# Minibinder design review: small ribosomal subunit protein uS8

The target is small ribosomal subunit protein uS8.

Target sequence: MHLTDPIADMLTRIRNGNMARHTEVKVPFSKIKESMASILKNEGYIAGYEIKEEGNIRDIVITLKYMDGDAVIKGLKRISKPGRRVYTSVENLPKVLGGLGIAIVSTPKGVITDKECRKHSVGGEVLCYVW

Starting minibinder sequence: NPELARLEFIMDQYMEELAKLLKARRALRAALPKVKGNKKGMAAFNKERLYLKSEIRKVEAALAKVQAGQEAAEEEIEAEEAQQGGQNQ

Predicted structure:
Amino acid sequence: MHLTDPIADMLTRIRNGNMARHTEVKVPFSKIKESMASILKNEGYIAGYEIKEEGNIRDIVITLKYMDGDAVIKGLKRISKPGRRVYTSVENLPKVLGGLGIAIVSTPKGVITDKECRKHSVGGEVLCYVW
Amino acid sequence: NPELARLEFIMDQYMEELAKLLKARRALRAALPKVKGNKKGMAAFNKERLYLKSEIRKVEAALAKVQAGQEAAEEEIEAEEAQQGGQNQ
Repeated sequence: MHLTDPIADMLTRIRNGNMARHTEVKVPFSKIKESMASILKNEGYIAGYEIKEEGNIRDIVITLKYMDGDAVIKGLKRISKPGRRVYTSVENLPKVLGGLGIAIVSTPKGVITDKECRKHSVGGEVLCYVW
Repeated sequence: NPELARLEFIMDQYMEELAKLLKARRALRAALPKVKGNKKGMAAFNKERLYLKSEIRKVEAALAKVQAGQEAAEEEIEAEEAQQGGQNQ
């Protein structure tokens, strides 16, 4: 079985880890996944992350965040998928929960949030929503 | 796919409700200075805070169920496509 959507896999591992009340989850490393983890940390959705290498295998170890016994991440939705890519201009970029959540967007300026997209007037491929 | 379209519509409705509840919680928290030091005002504040917390948890649970259904349906379609297509890029 091949992994057809590595970003969806990352999101599923985070969601399952939160539901099981795990302290951390591991995902296989990639540059785009690390960029997404950086956004999640900077936006306050995770406590942190680190890259661990064991032999030839690199993993992102994500430290999940809870407040009052509840996961800080309330939801994760994969938007653009290998079989159906979703691109948007900055004008058509939706606000997640009226601005209370975020969209993670792959742009020529890098992997950034919808807020940064509006600040720089760039659109791109909408990777996921987080709230 | 009509099932996925229906689930997306339901999800959109819950997302709107959650946004309304979160905005109400923000407004309630902003009112705290007006009731600080007033026993009856703080009691009403805490009652409303607990009510909003309960309603938010209900909507979040409903969203989680809808999303799990979406993911299960999408995973089945992707697995069938991978099995039928034979190769991944």

Every structure and every judgment of binding here comes from computation, not from experiment.

## 1. E74R

Glu74, on the binder's second helix, forms a salt bridge with the target's Lys81, and E74R reverses its charge. The mutation is predicted to destabilize the complex, so the starting sequence remains the working design. The variant cannot be placed reliably on the target, leaving its contacts unknown. A likely cause is that arginine replaces an attraction to Lys81 with repulsion.

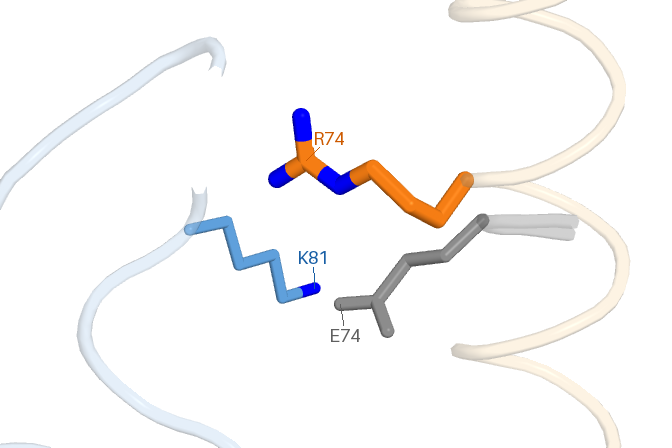
E74R beside the target's Lys81, with the old side chain in gray, the new one in orange and target residues in blue. The close-ups each come from a single predicted structure, whose polar contacts are dashed; the description keeps to bonds found in a majority of the models.

## 2. L18D

On the binder's first helix, Leu18 rests against the target's loop residue Leu97. L18D substitutes a short, acidic side chain. Predicted affinity falls, and the mutation is dropped. No dependable bound arrangement emerges, but the chemistry suggests a reason: a carboxylate pressed against leucine would lose water without gaining a polar partner.

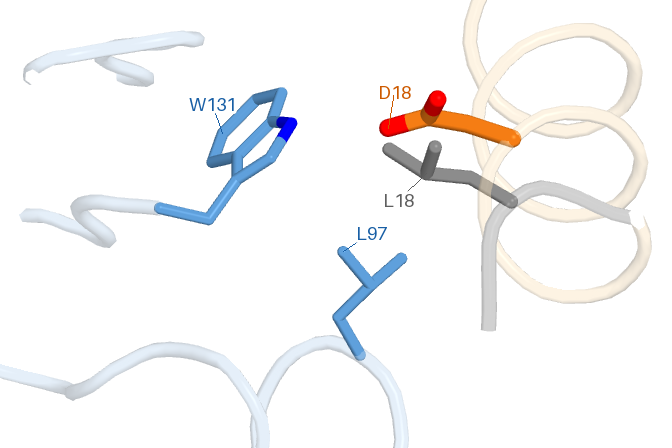
L18D, shown with the target's Leu97 and Trp131.

## 3. L63M

L63M puts a longer, unbranched side chain on the second helix, where Leu63 only grazes Trp131, a strand residue of the target. The variant scores above the working design and takes its place. Met63 packs against Trp131, probably because its reach and flexibility let it settle onto the indole ring. Elsewhere, the binder's Met11 loses contact with the target's Lys77.

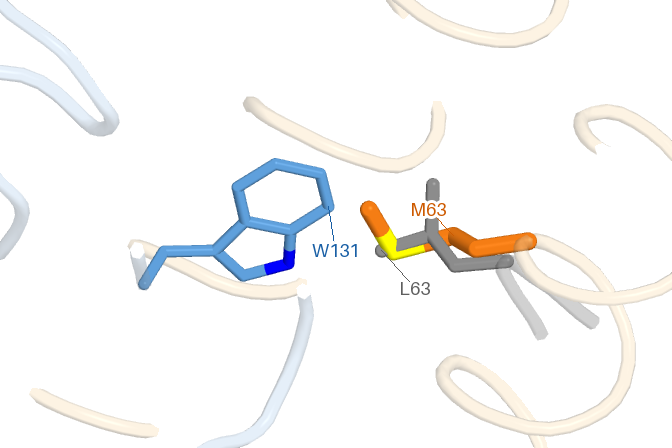
L63M next to the target's Trp131.

## 4. L22Q

In the working design, Leu22 on the first helix makes only light contact with the target's Leu97 and Leu100. L22Q exchanges it for a polar amide. The result is a much poorer predicted binder, and leucine stays. The modelled complex is too uncertain to show what glutamine touches. The size of the loss suggests that a nonpolar side chain here matters more than its light contacts imply, perhaps by covering the edge of the target's leucine patch.

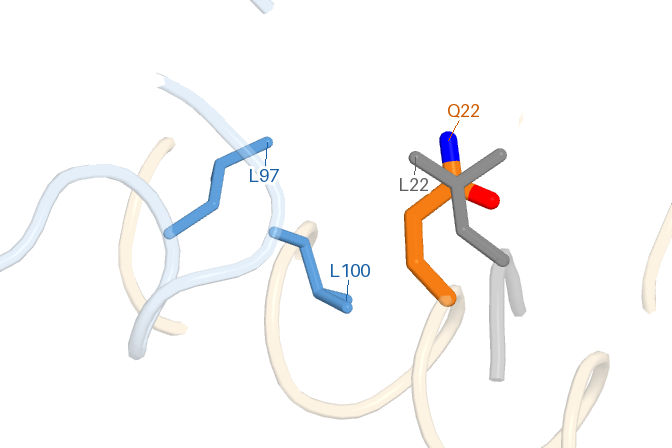
L22Q with Leu97 and Leu100 of the target.

## 5. R25Q

Arg25, on the first helix, holds its positive charge close to that of the target's Lys74. R25Q makes the position neutral while keeping it polar. Predicted affinity rises sharply, and the mutation joins L63M in the working design. Gln25 has no consistent partner in this model, so the gain most likely comes from relieving repulsion. The binder's Lys53 also comes to lie against the target's Asp70, which may contribute.

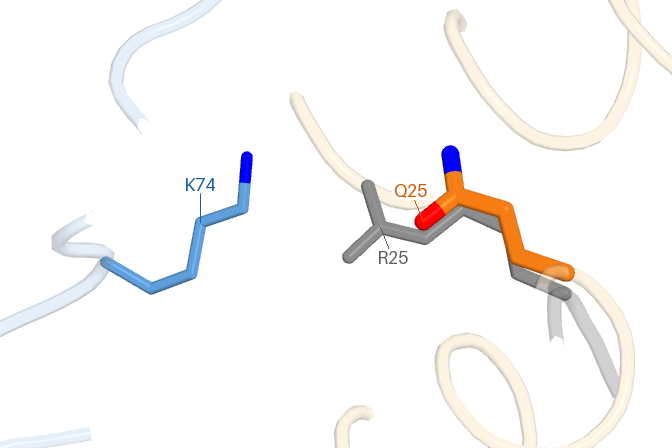
R25Q and the target's Lys74.

## 6. K23I

K23I replaces Lys23, a first-helix residue lying against the target's Leu100, with a branched hydrophobic one. The predicted effect is neutral, and the working design keeps lysine. Ile23 touches the same leucine. The hydrocarbon portion of lysine appears to supply as much useful packing as isoleucine does.

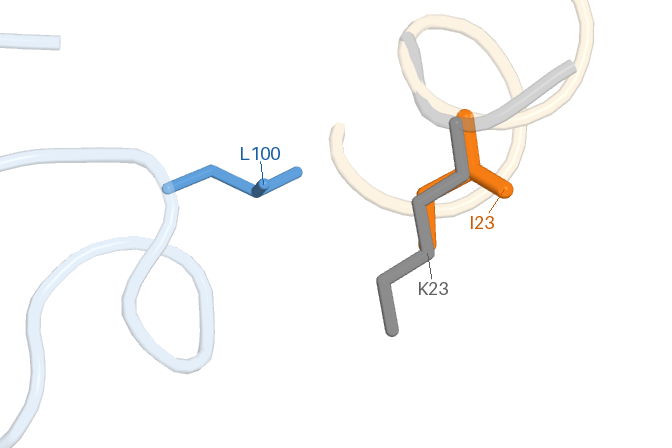
K23I alongside the target's Leu100.

## 7. E74M

E74M places an uncharged side chain where the binder's Glu74 pairs with the target's Lys81. This variant scores below the working design and is set aside. Met74 leans against the target's Arg84, and the salt bridge is gone. Together with E74R, this suggests that the negative charge itself is useful, since removing it is costly even when no positive charge takes its place.

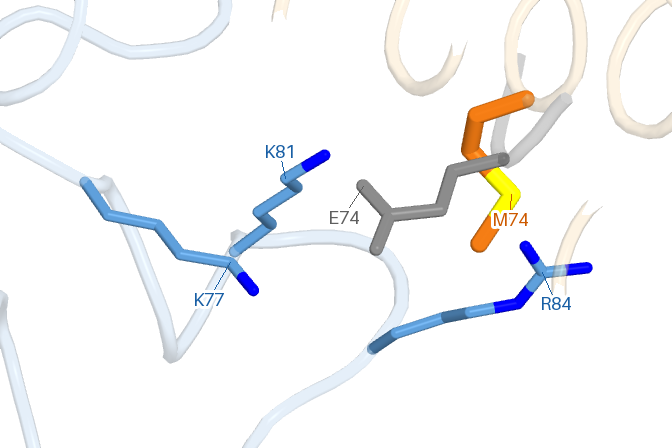
E74M among the target's Lys77, Lys81 and Arg84.

## 8. E60D

Glu60, on the second helix, both packs against the target's Lys74 and forms a salt bridge with it. E60D shortens the side chain by one methylene group. Predicted affinity is essentially unchanged, and the mutation is not kept. Asp60 retains the packing without the salt bridge, while the binder's Lys53 loses contact with the target's Asp70. The ion pair with Lys74 therefore seems to contribute little.

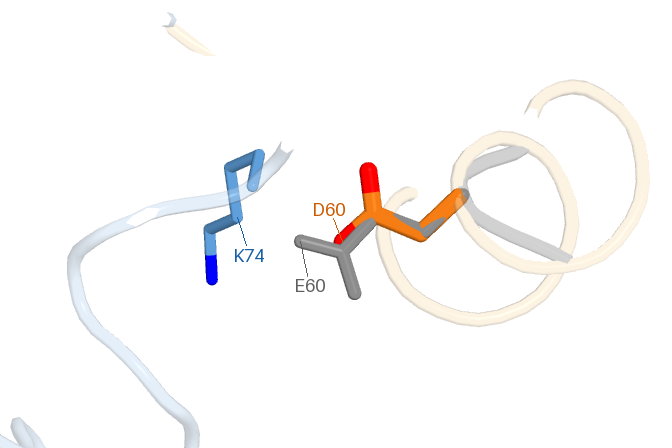
E60D with the target's Lys74.

## 9. L22K

The binder's Leu22 now brushes the target's Lys74 as well as Leu97 and Leu100. L22K introduces a long side chain with a positive tip. It is predicted to destabilize the complex severely and is discarded. No trustworthy binding geometry results. Repulsion from Lys74 could play a part, but neutral glutamine is also very costly, so lost hydrophobic character better explains both trials.

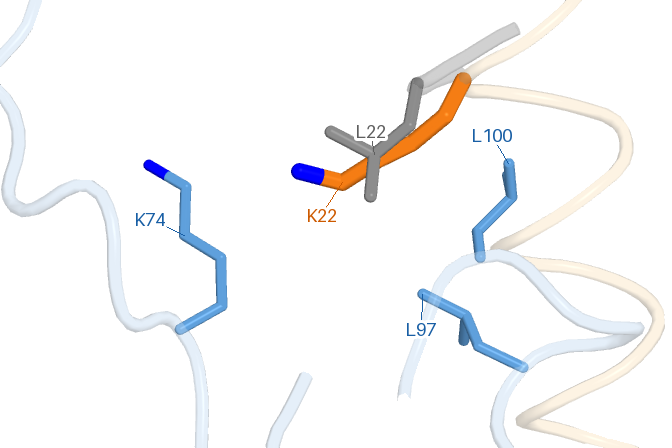
L22K, shown with the target's Lys74, Leu97 and Leu100.

## 10. E71V

Glu71, on the second helix, pairs with the target's Arg15 in the starting model but has no persistent target contact in the working design. E71V makes it small and nonpolar. The predicted effect is strongly negative, so glutamate remains. Val71 has no regular partner either, and the contacts do not explain the loss. Valine's low helix propensity or weaker long-range attraction to the target's basic residues could be responsible.

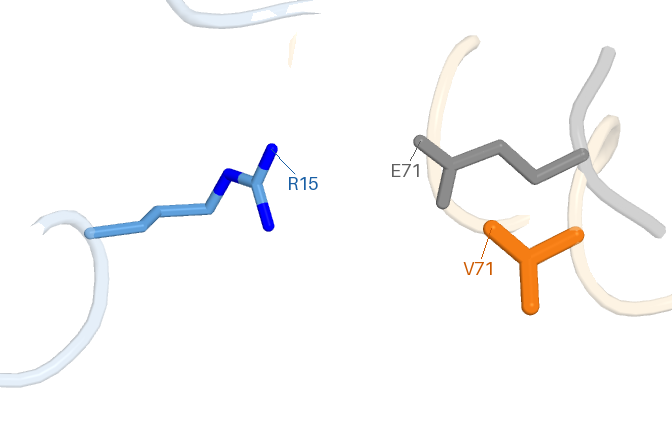
E71V and the target's Arg15.

## 11. R29W

R29W brings a large aromatic ring to the first helix, where Arg29 lies against the target's Met67. The mutation is predicted to stabilize the complex and is carried forward with L63M and R25Q. Trp29 rests on the neighboring target residue, Asp68. Its broad, rigid ring may cover this loop better than a flexible arginine, although the trial cannot separate shape from the removal of charge.

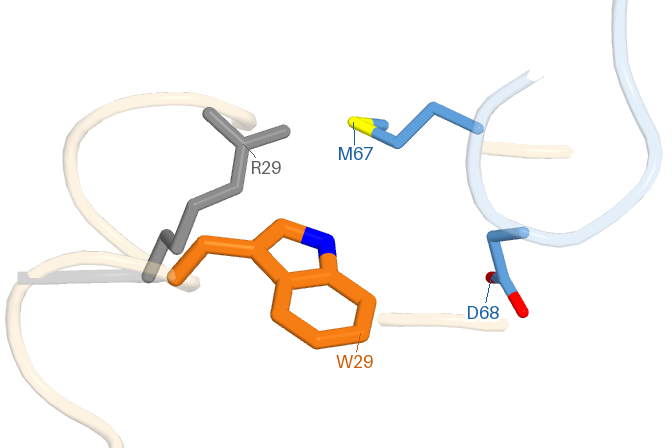
R29W beside Met67 and Asp68 of the target.

## 12. K53Y

Lys53, on the second helix, donates a hydrogen bond to the backbone of the target's Asp68 and packs against both Asp68 and Asp70. K53Y swaps it for a neutral aromatic residue. Predicted affinity falls steeply, and the working design is unchanged. The variant's position on the target is unresolved. Tyrosine probably suits this acidic loop poorly because it lacks a positive charge and cannot bend into place as lysine can.

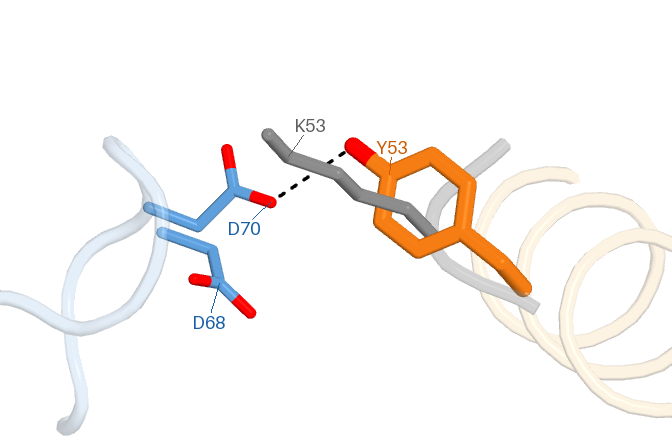
K53Y with the target's Asp68 and Asp70.

## 13. E60V

E60V removes the charge from the binder's Glu60, which still has its packing and salt bridge with the target's Lys74. The variant is a better predicted binder and becomes the working design. Val60 keeps the packing, while the binder's Leu22 loses its contact with that lysine. As with E60D, the salt bridge appears dispensable. Valine may offer the lysine's hydrocarbon stem a better surface than either acid does.

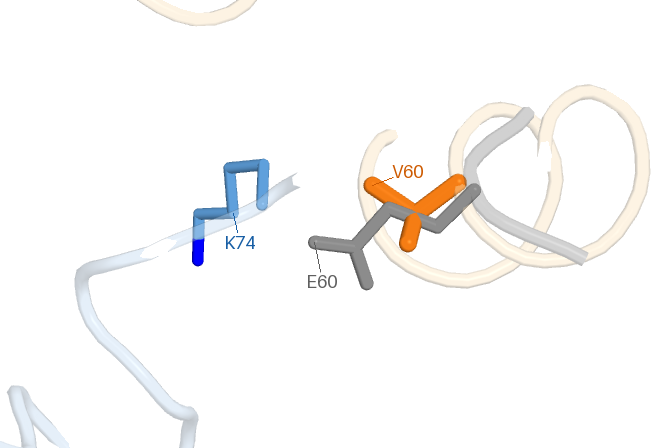
E60V next to the target's Lys74.

## 14. Q67M

The binder's Gln67, on the second helix, forms a hydrogen bond to the backbone of the target's strand residue Leu76. Q67M replaces its amide with a thioether. The variant scores level with the working design and is not adopted. The new methionine lies against the target's Lys77 and Trp131, and the binder's Met11 also picks up contact with Trp131. Added nonpolar packing plausibly offsets the lost hydrogen bond.

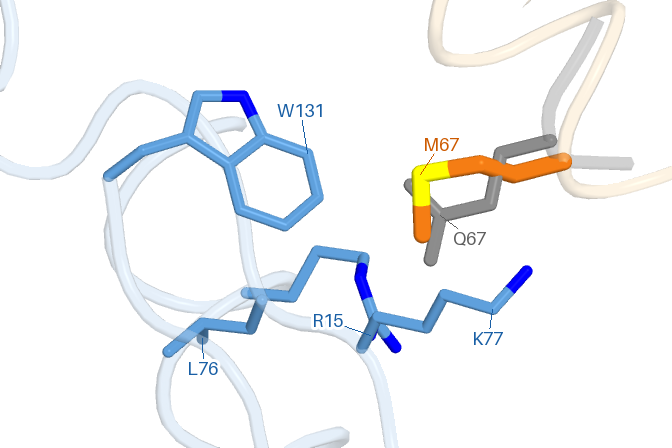
Q67M among the target's Arg15, Leu76, Lys77 and Trp131.

## 15. K53R

K53R preserves the positive charge of the binder's Lys53, which touches the target's Asp68 and Asp70 and hydrogen-bonds to the Asp68 backbone. Predicted affinity holds steady, so lysine is retained. Arg53 keeps the backbone bond and forms a salt bridge with Asp68 in place of the earlier packing. Set beside K53Y, this suggests that the loop accepts either flexible, positively charged donor.

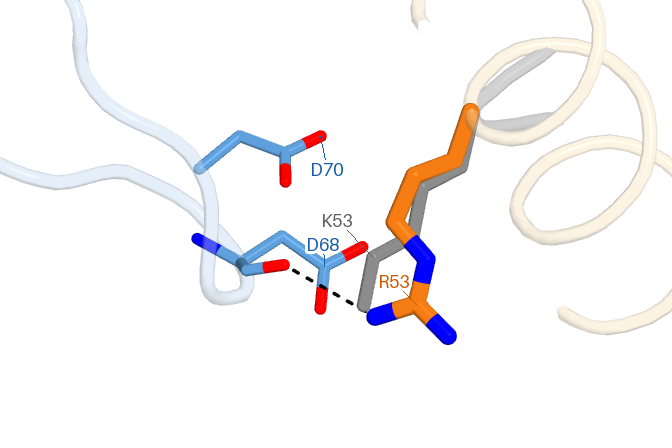
K53R alongside Asp68 and Asp70 of the target.

## 16. M15A

Met15, on the first helix, spans the target's Leu97 and Trp131. M15A trims it to a methyl group. The predicted effect is negligible, and methionine stays. Ala15 still touches Leu97, and the surrounding contacts shift. The binder's Met11 meets Trp131, and its Leu18 moves from Leu97 to the target's Lys74 and Leu100. The binder's Ala19 and Lys23 lose their contacts with Leu97 and Leu100, respectively. This repacking may compensate for the smaller side chain.

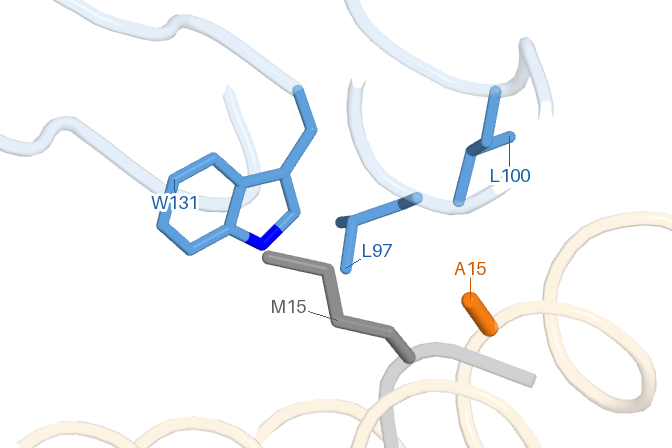
M15A with the target's Leu97, Leu100 and Trp131.

## 17. R57H

Arg57, on the second helix, packs against the target's Asp70 and forms a salt bridge with it, but also sits near the target's positively charged Arg21. R57H substitutes a shorter, mostly neutral ring. The variant is a comparable predicted binder and is not carried forward. His57 makes no lasting contact with the target. Losing an attraction and a repulsion together may leave the balance about where it was.

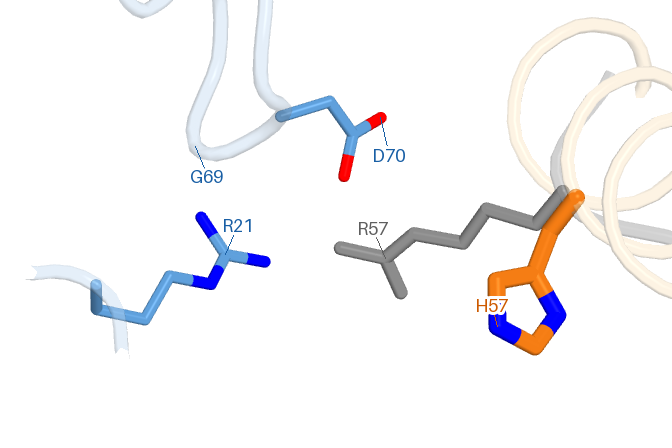
R57H, shown with the target's Arg21, Gly69 and Asp70.

## 18. E78R

E78R reverses the charge of Glu78, which lies late in the binder's second helix and only skims the target's Lys81. Predicted affinity hardly moves, and the working design keeps glutamate. Arg78 brings a like charge near Lys81 at no evident cost, in contrast to E74R. Position 78 is probably peripheral enough for water to screen the repulsion.

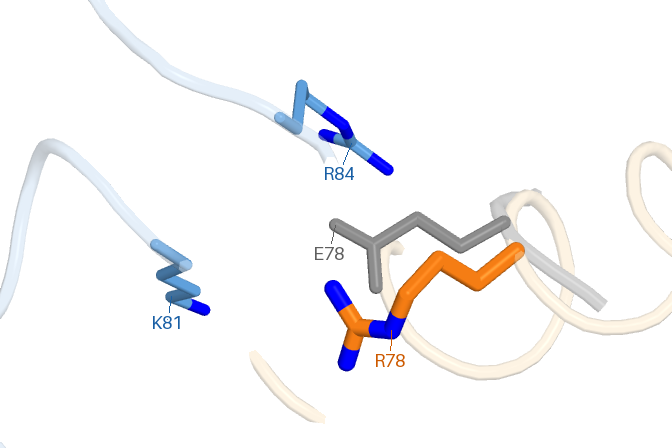
E78R beside the target's Lys81 and Arg84.

## The final design

The best design overall is the one from trial 13, carrying L63M, R25Q, R29W and E60V. It scores far above the starting design, and its interface is predicted with confidence.

Final sequence: NPELARLEFIMDQYMEELAKLLKAQRALWAALPKVKGNKKGMAAFNKERLYLKSEIRKVVAAMAKVQAGQEAAEEEIEAEEAQQGGQNQ

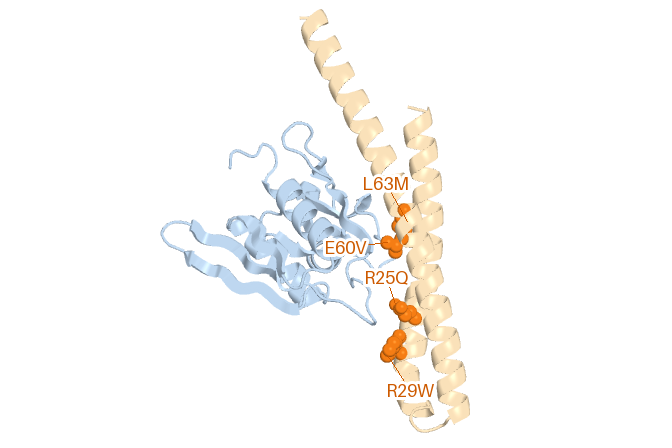
The whole final complex, with the target in pale blue, the binder in pale orange and the side chains that differ from the start as orange spheres.

## What uS8 wants from a binder

The predictions favor a nonpolar face against the target's Leu97, Leu100 and Trp131. Keep leucine at binder positions 18 and 22, where the polar or charged replacements tried are all costly, especially at 22. Methionine is preferred to leucine at binder position 63, facing Trp131.

Around the target's Lys74, the models favor neutral side chains: valine at binder position 60 for packing, and glutamine at 25. Avoid placing positive charge beside this lysine.

At the target's acidic loop, which holds Asp68 and Asp70, the predictions favor tryptophan at binder position 29 and lysine or arginine at 53, where tyrosine should be avoided. Farther along the second helix, they favor glutamate at binder position 74, opposite the target's Lys81, and at 71, despite its lack of a lasting partner. The final model also has salt bridges from binder Arg49 to target Asp68 and from binder Glu81 to target Arg84, though no trial tests them.

Binder positions 15, 23, 57, 67 and 78 each tolerate the single substitution tried. Visible contacts alone are thus an incomplete guide to predicted affinity: the binder's well-connected Met15 and Arg57 can be replaced, while its lightly engaged Leu22 and Glu71 are best preserved.